Client: The site in question on FliS, a bacterial flagellar protein, includes the target's only tryptophan, set in a helix. What does a nanobody need there?

The target: MANAYGKARQRFVEQEIMNAPVQKLVLMVYDLIITSLQKGDIFKARSAIKELIDGLDFENGGEVAKNLMSLYEYAYRLIGENQIEEASKVFEELREAWVQAFFPNGY

The starting nanobody: QVQLVESGGGLVQVGGSLRLSCVVSGSVSILSTAGWYRQAPGKRREMVADISHDGSTDYAGSVKGRFTISRDNAKKTSYLQMNNVKPEDTGVYYCRLLLVMDYWGQGTQVTVSS

Structure prediction before any mutation:
Amino acid sequence: MANAYGKARQRFVEQEIMNAPVQKLVLMVYDLIITSLQKGDIFKARSAIKELIDGLDFENGGEVAKNLMSLYEYAYRLIGENQIEEASKVFEELREAWVQAFFPNGY
Amino acid sequence: QVQLVESGGGLVQVGGSLRLSCVVSGSVSILSTAGWYRQAPGKRREMVADISHDGSTDYAGSVKGRFTISRDNAKKTSYLQMNNVKPEDTGVYYCRLLLVMDYWGQGTQVTVSS
Repeated sequence: MANAYGKARQRFVEQEIMNAPVQKLVLMVYDLIITSLQKGDIFKARSAIKELIDGLDFENGGEVAKNLMSLYEYAYRLIGENQIEEASKVFEELREAWVQAFFPNGY
Repeated sequence: QVQLVESGGGLVQVGGSLRLSCVVSGSVSILSTAGWYRQAPGKRREMVADISHDGSTDYAGSVKGRFTISRDNAKKTSYLQMNNVKPEDTGVYYCRLLLVMDYWGQGTQVTVSS
């Protein structure tokens, strides 16, 4: 079994949903960040963002991985600038796009 | 769920102007980067312009000063204004939307005639 984020990419159509557990884990981390920001737990939110960044698979993720990296770094900066609502909005929008892309029949 | 449809392509004379539109169906995040790419026959697809979520724009050197990218988030549309077109601008133009997935349109032909 692969790491939770990025390493063991197996074909989705091959009856294994290896990418589905990773995609669900990412969604859970988005939720953790949003909840942490709502509670004012800045340390936990920033730590979770770092986990998302560290988990990116640039070899297989291509330009999408680079784009997500850029958005994560942007949100990390917003938190440091005390723009918590804007940072939270970034992850709320990412969460919605993620669900639409990877869980089109429901989450 | 996200689909991109280009329009506005066609024949244009050297030195003329043309405006391409890309309408996005489905949900469009303001975080997305919208872009325009082009491909001439026998060549690989190349970036023409993009516009990031913060409104920053970037252009290929060959079109800078002549082309302008813009977007209207309320209409879920991006635009490429092509002014002072040259024969080397001929090709199929594709719109692109990048966020958690890399979405592409089907392309619209632009032909610059002398």

Consultant: Every structure and every gain, loss or tie here is a computed estimate, not a measurement. Numbering runs sequentially along each chain, not by an antibody scheme. Each step is compared with the parent, the best design so far, and the starting design has no reliable placement on the target.

Client: T33P, in CDR1: good idea or bad idea for binding?

Consultant: Bad idea; predicted binding drops. Proline restricts the backbone, but neither version docks convincingly, so contacts offer no explanation.

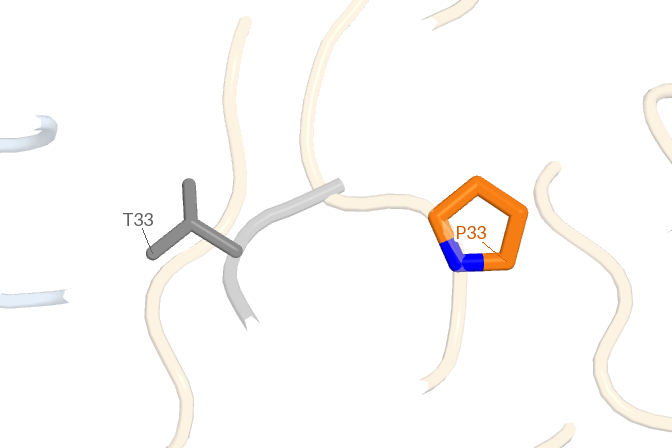
T33P, with the old binder laid onto the new pose and no target residue near enough to draw; close-ups show old side chains gray, new ones orange and target residues blue. Dashes in these pictures mark polar contacts in a single prediction; the description keeps to bonds found in a majority of the models.

Client: Would V100K, in CDR3, be expected to raise or lower binding?

Consultant: Lower it, most likely. A compact hydrophobic side chain becomes long and charged, but again there is no trustworthy pose to interpret.

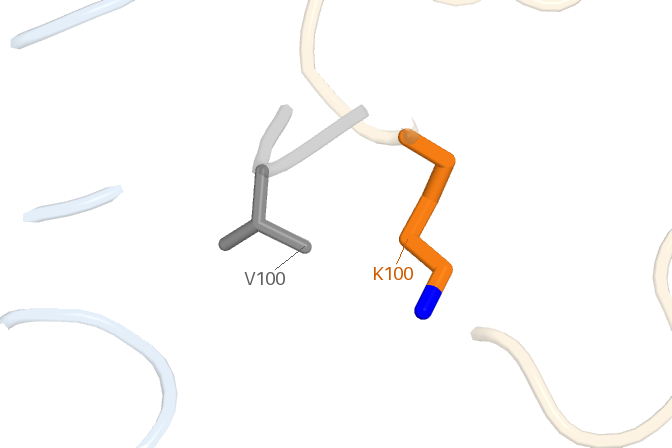
V100K, with the old binder laid onto the new pose and no target residue near enough to draw.

Client: How do S27F and I30S, both in CDR1, affect recognition?

Consultant: Predicted recognition improves, and a credible pose appears. Phe27 rests against the target's Glu96, Ala97 and Gln100, while Ser30 hydrogen-bonds to its Glu93. Either mutation could be responsible, and both enter the parent.

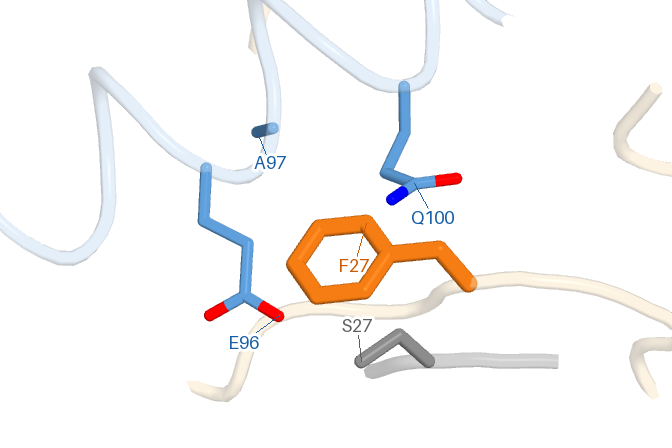
S27F beside target Glu96, Ala97 and Gln100.

Client: Would swapping the parent for the L98K variant improve our hit?

Consultant: No, a predicted setback. Leu98 in CDR3 lies against the target's Glu63, Val64 and Asn67, and with lysine the placement becomes uncertain. Despite the nearby acid, nonpolar contact seems more useful here than charge.

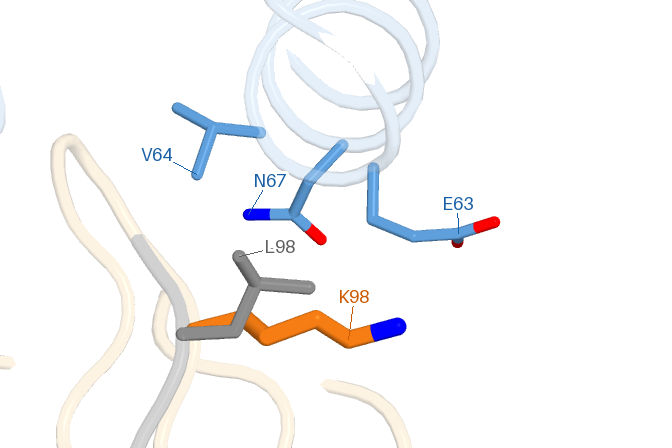
L98K with target Glu63, Val64 and Asn67.

Client: True or false: with D102Y, the nanobody no longer binds as well as the parent.

Consultant: True, it is predicted to bind far less well. Asp102 in CDR3 only grazes the target's Glu63 and Val64, yet tyrosine leaves no dependable pose. Such light contact doesn't explain so large a loss.

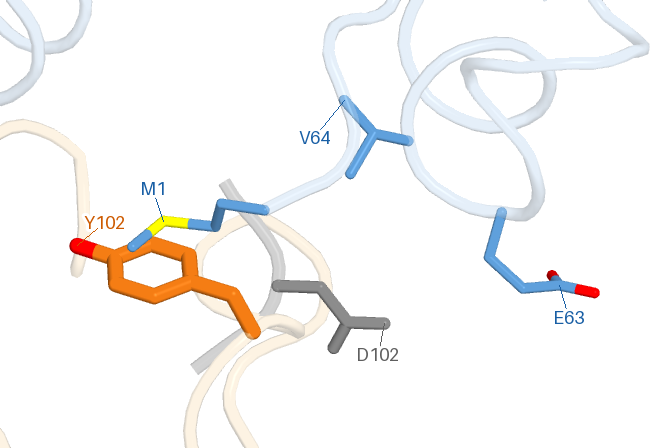
D102Y, laid onto the earlier design's pose, with target Met1, Glu63 and Val64.

Client: F27S with M101E: good idea or bad?

Consultant: Bad; computed binding falls and the pose becomes unreliable. The pair removes both the Phe27 ring and CDR3's Met101, which touches the target's Met1 and Phe102. Either loss of hydrophobic surface could matter.

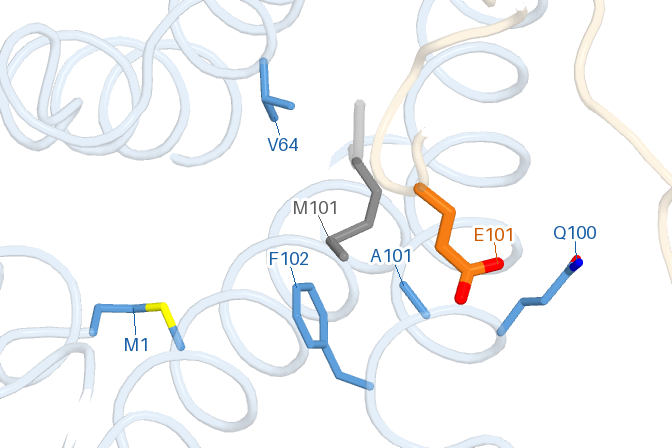
M101E with target Met1, Val64, Gln100, Ala101 and Phe102.

Client: Should H53F, in CDR2, raise or lower binding?

Consultant: Neither; it would likely leave binding unchanged. Both rings sit against the target's Leu71 and Tyr74, suggesting that either serves. Elsewhere, the binder's Met101 loses touch with target Met1. The parent keeps His53.

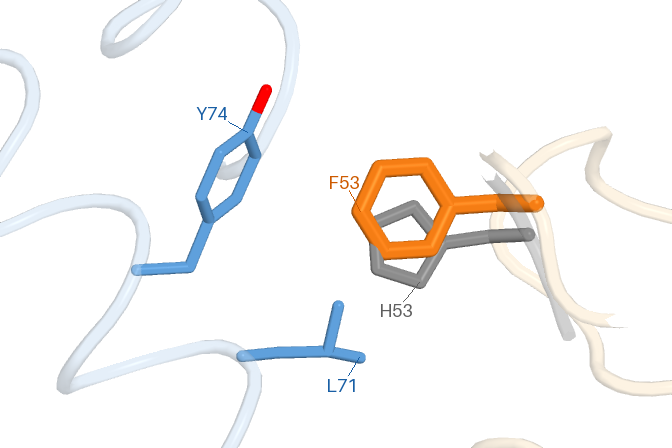
H53F beside target Leu71 and Tyr74.

Client: What does L98N do to recognition?

Consultant: Recognition suffers in the prediction. Leucine's fit against the target's Glu63, Val64 and Asn67 gives way to an uncertain pose. Asparagine is similar in size but polar, which, like the lysine result, points to a need for hydrophobic surface.

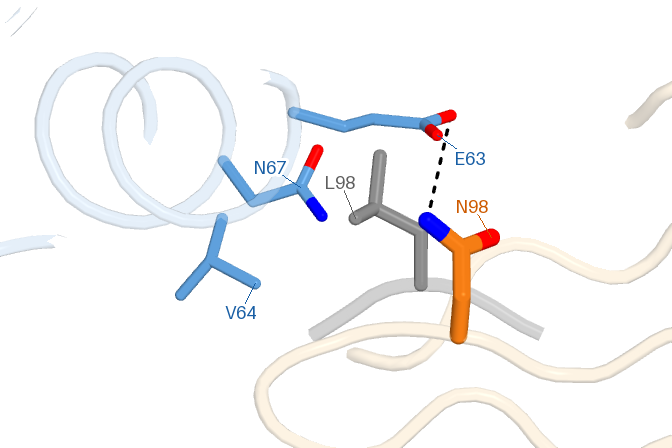
L98N with target Glu63, Val64 and Asn67.

Client: Would F27S with M101K improve our hit?

Consultant: No, it's predicted to be a lateral change, so the parent stays. Ser27 trades the ring's contacts for a hydrogen bond to target Glu96 and a backbone one with Gln100. Lys101 leaves the target's Met1, lies along its Ala101 and Phe102, and hydrogen-bonds to that alanine's backbone. With Ser27 present, lysine thus fares better than glutamate, perhaps because it can donate that bond.

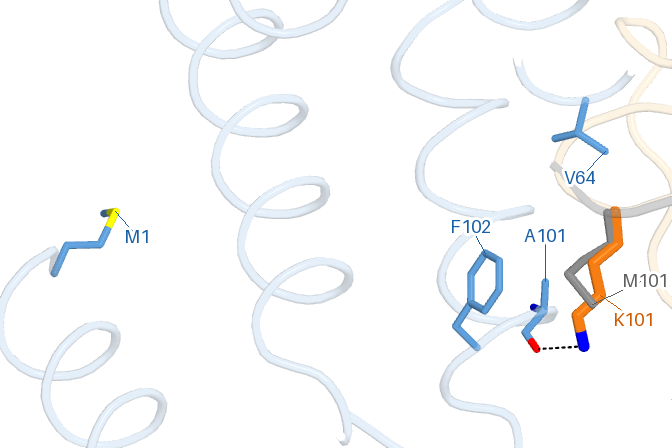
M101K with target Met1, Val64, Ala101 and Phe102.

Client: True or false: F27R with M101E weakens binding.

Consultant: True, weaker binding is predicted. Arg27 forms a salt bridge with target Glu96 and a backbone hydrogen bond with Gln100, but gives up Ala97. Glu101 touches only the target's Ala101, which the binder's Val100 now reaches too. Ser30 loses its bond to target Glu93, and Leu98 its contact with target Asn67. The gains apparently don't cover the losses, though neither mutation can be singled out.

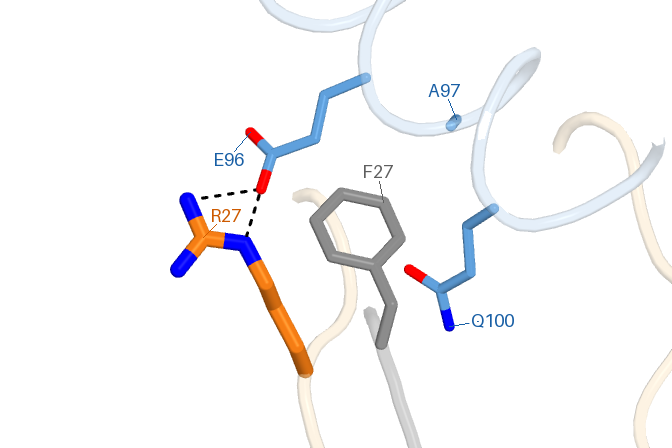
F27R beside target Glu96, Ala97 and Gln100.

Client: Is T33S with Y103S a good idea or a bad one?

Consultant: Bad; predicted binding drops sharply, with no credible pose left. Thr33 merely brushes target Asn67, and CDR3's Tyr103 target Ala101. Those contacts don't account for it; one or both residues may support the loops' shape.

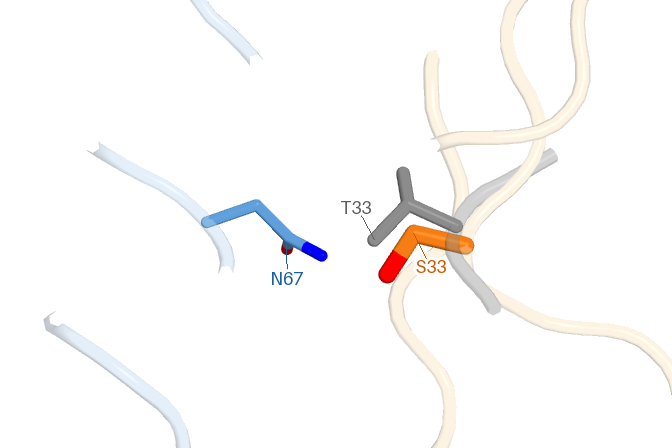
T33S, laid onto the earlier design's pose, with target Asn67.

Client: Would you expect L99W to raise or lower binding?

Consultant: Lower it, most likely by a lot. Leu99 in CDR3 makes a backbone hydrogen bond with target Asn67 and nestles against Leu94. Tryptophan yields no reliable placement, plausibly because it is too large for that space.

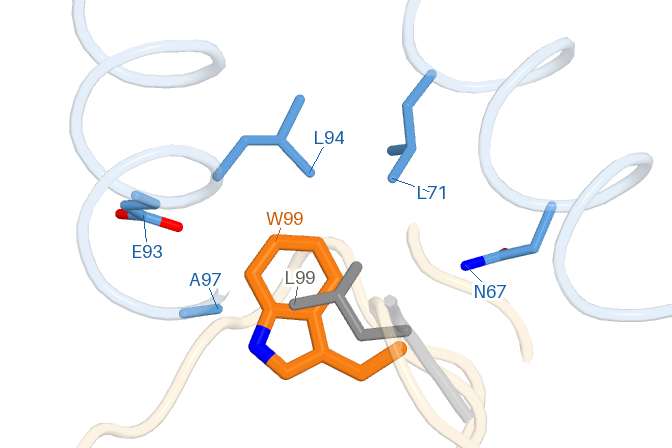
L99W among target Asn67, Leu71, Glu93, Leu94 and Ala97.

Client: Help me understand the effect of M101V on recognition.

Consultant: Modelled recognition improves. Valine keeps methionine's contacts with the target's Met1 and Phe102 and adds its Ala101. A short, less flexible hydrophobic side chain may settle more snugly there. Val101 joins the parent.

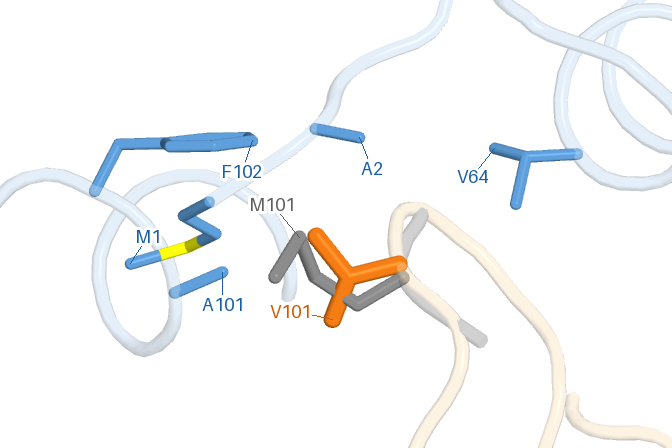
M101V with target Met1, Ala2, Val64, Ala101 and Phe102.

Client: Would the variant with L99F and V101K be an improvement?

Consultant: No, a computed setback. Phe99 keeps leucine's contacts with target Asn67, Leu94 and Ala97, and adds Leu71 and Glu93. Lys101 holds the target's Ala101 and Phe102 but loses Met1. Phe27 gains a backbone bond with target Gln100 and Ser29 meets Glu93, while the binder's Leu31 parts from target Leu94. The new ring may crowd CDR1, but the lysine could equally be at fault.

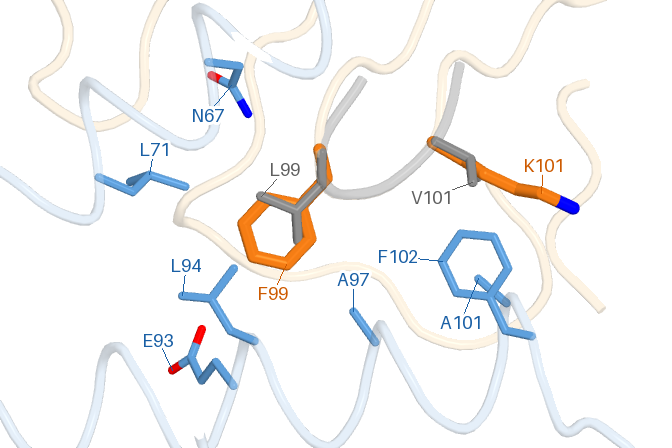
L99F and V101K with target Asn67, Leu71, Glu93, Leu94, Ala97, Ala101 and Phe102.

Client: True or false: L98V with V100W binds less well than the parent.

Consultant: True, and the predicted loss is large, with the pose now in doubt. The parent's Val100 sits against the target's Ala97 and that lone tryptophan, Trp98, where a bulky ring may not fit. Valine might also fall short of Leu98's partners, target Glu63, Val64 and Asn67. The two effects can't be separated.

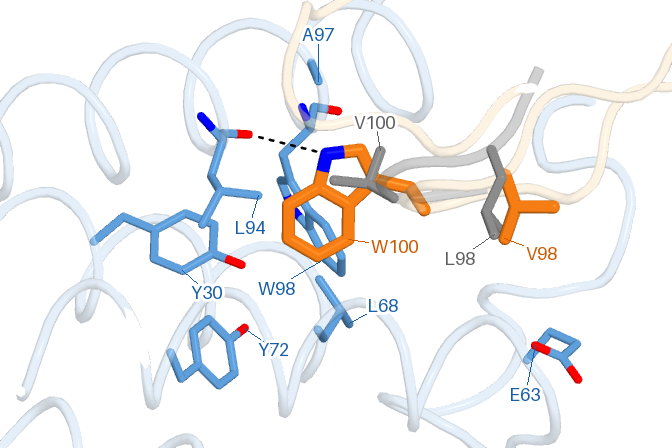
V100W and L98V with target Tyr30, Glu63, Leu68, Tyr72, Leu94, Ala97 and Trp98.

Client: L31F, in CDR1: good idea or bad?

Consultant: Good idea; predicted affinity rises greatly. Leucine touches the target's Val90, Glu93 and Leu94. Phenylalanine gives up Leu94 but reaches Leu71 and Lys89, so its broad ring seems to bridge the helices better. Phe27 trades its packing against target Gln100 for a backbone hydrogen bond and gains Glu93, while framework Val2 now meets Gln100. Phe31 is carried forward.

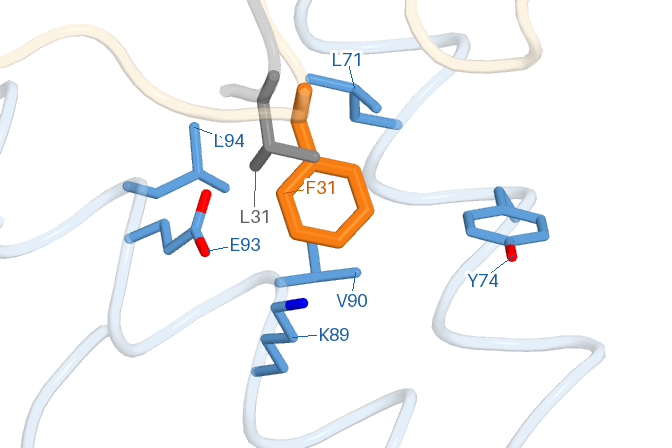
L31F among target Leu71, Tyr74, Lys89, Val90, Glu93 and Leu94.

Client: Would L99I raise or lower binding?

Consultant: Lower it steeply, by this prediction. Isoleucine keeps the backbone bond with target Asn67 but touches Ala97 instead of Leu94, and Phe27 loses its bond with target Gln100. The two side chains are isomers, so shape appears to matter as well as size.

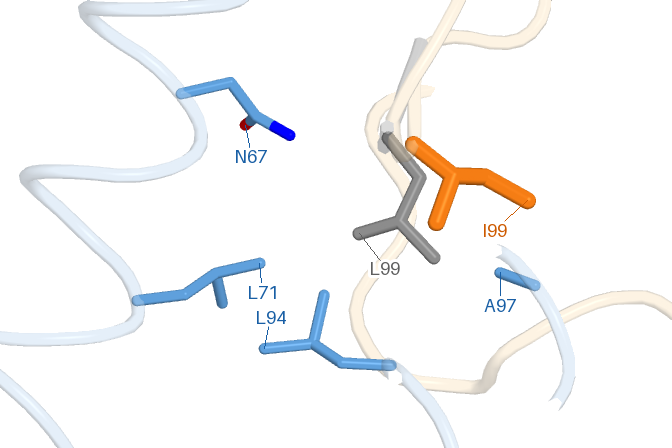
L99I with target Asn67, Leu71, Leu94 and Ala97.

Client: Which design comes out best overall?

Consultant: The one carrying S27F, I30S, L31F and M101V. It is predicted to bind far better than the start, with a confidently modelled interface.

Its sequence: QVQLVESGGGLVQVGGSLRLSCVVSGFVSSFSTAGWYRQAPGKRREMVADISHDGSTDYAGSVKGRFTISRDNAKKTSYLQMNNVKPEDTGVYYCRLLLVVDYWGQGTQVTVSS

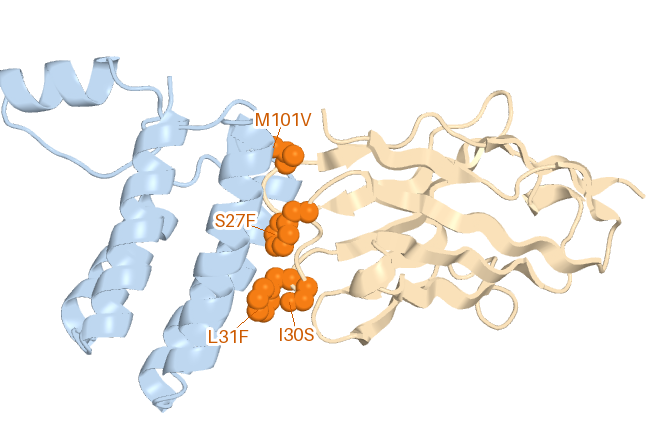
The final complex, with the target pale blue, the binder pale orange and side chains that differ from the start as orange spheres.

Client: So what does this target want from a binder?

Consultant: The predictions favor a closely fitted hydrophobic run in CDR3: Leu98 against target Glu63, Val64 and Asn67, Leu99 against Leu94 with a backbone bond to Asn67, Val100 against Ala97 and Trp98, and Val101 against Ala101 and Phe102. Beside it, Arg96 forms a salt bridge with target Glu63.

In CDR1 they favor an aromatic ring at 31, spanning target Leu71 and Val90, with Phe27 along the helix and small polar residues at 29 and 30 hydrogen-bonding to target Glu93. At binder position 53, histidine or phenylalanine suits target Leu71 and Tyr74.

They argue against polar or charged replacements at binder position 98, reshaping Leu99, and tyrosine at 102. Lysine at 100 and proline at 33 also fare poorly, though only in designs without a reliable pose. On evidence from paired mutations, they also discourage bulk at 100, glutamate at 101, and trimming Thr33 and Tyr103 together.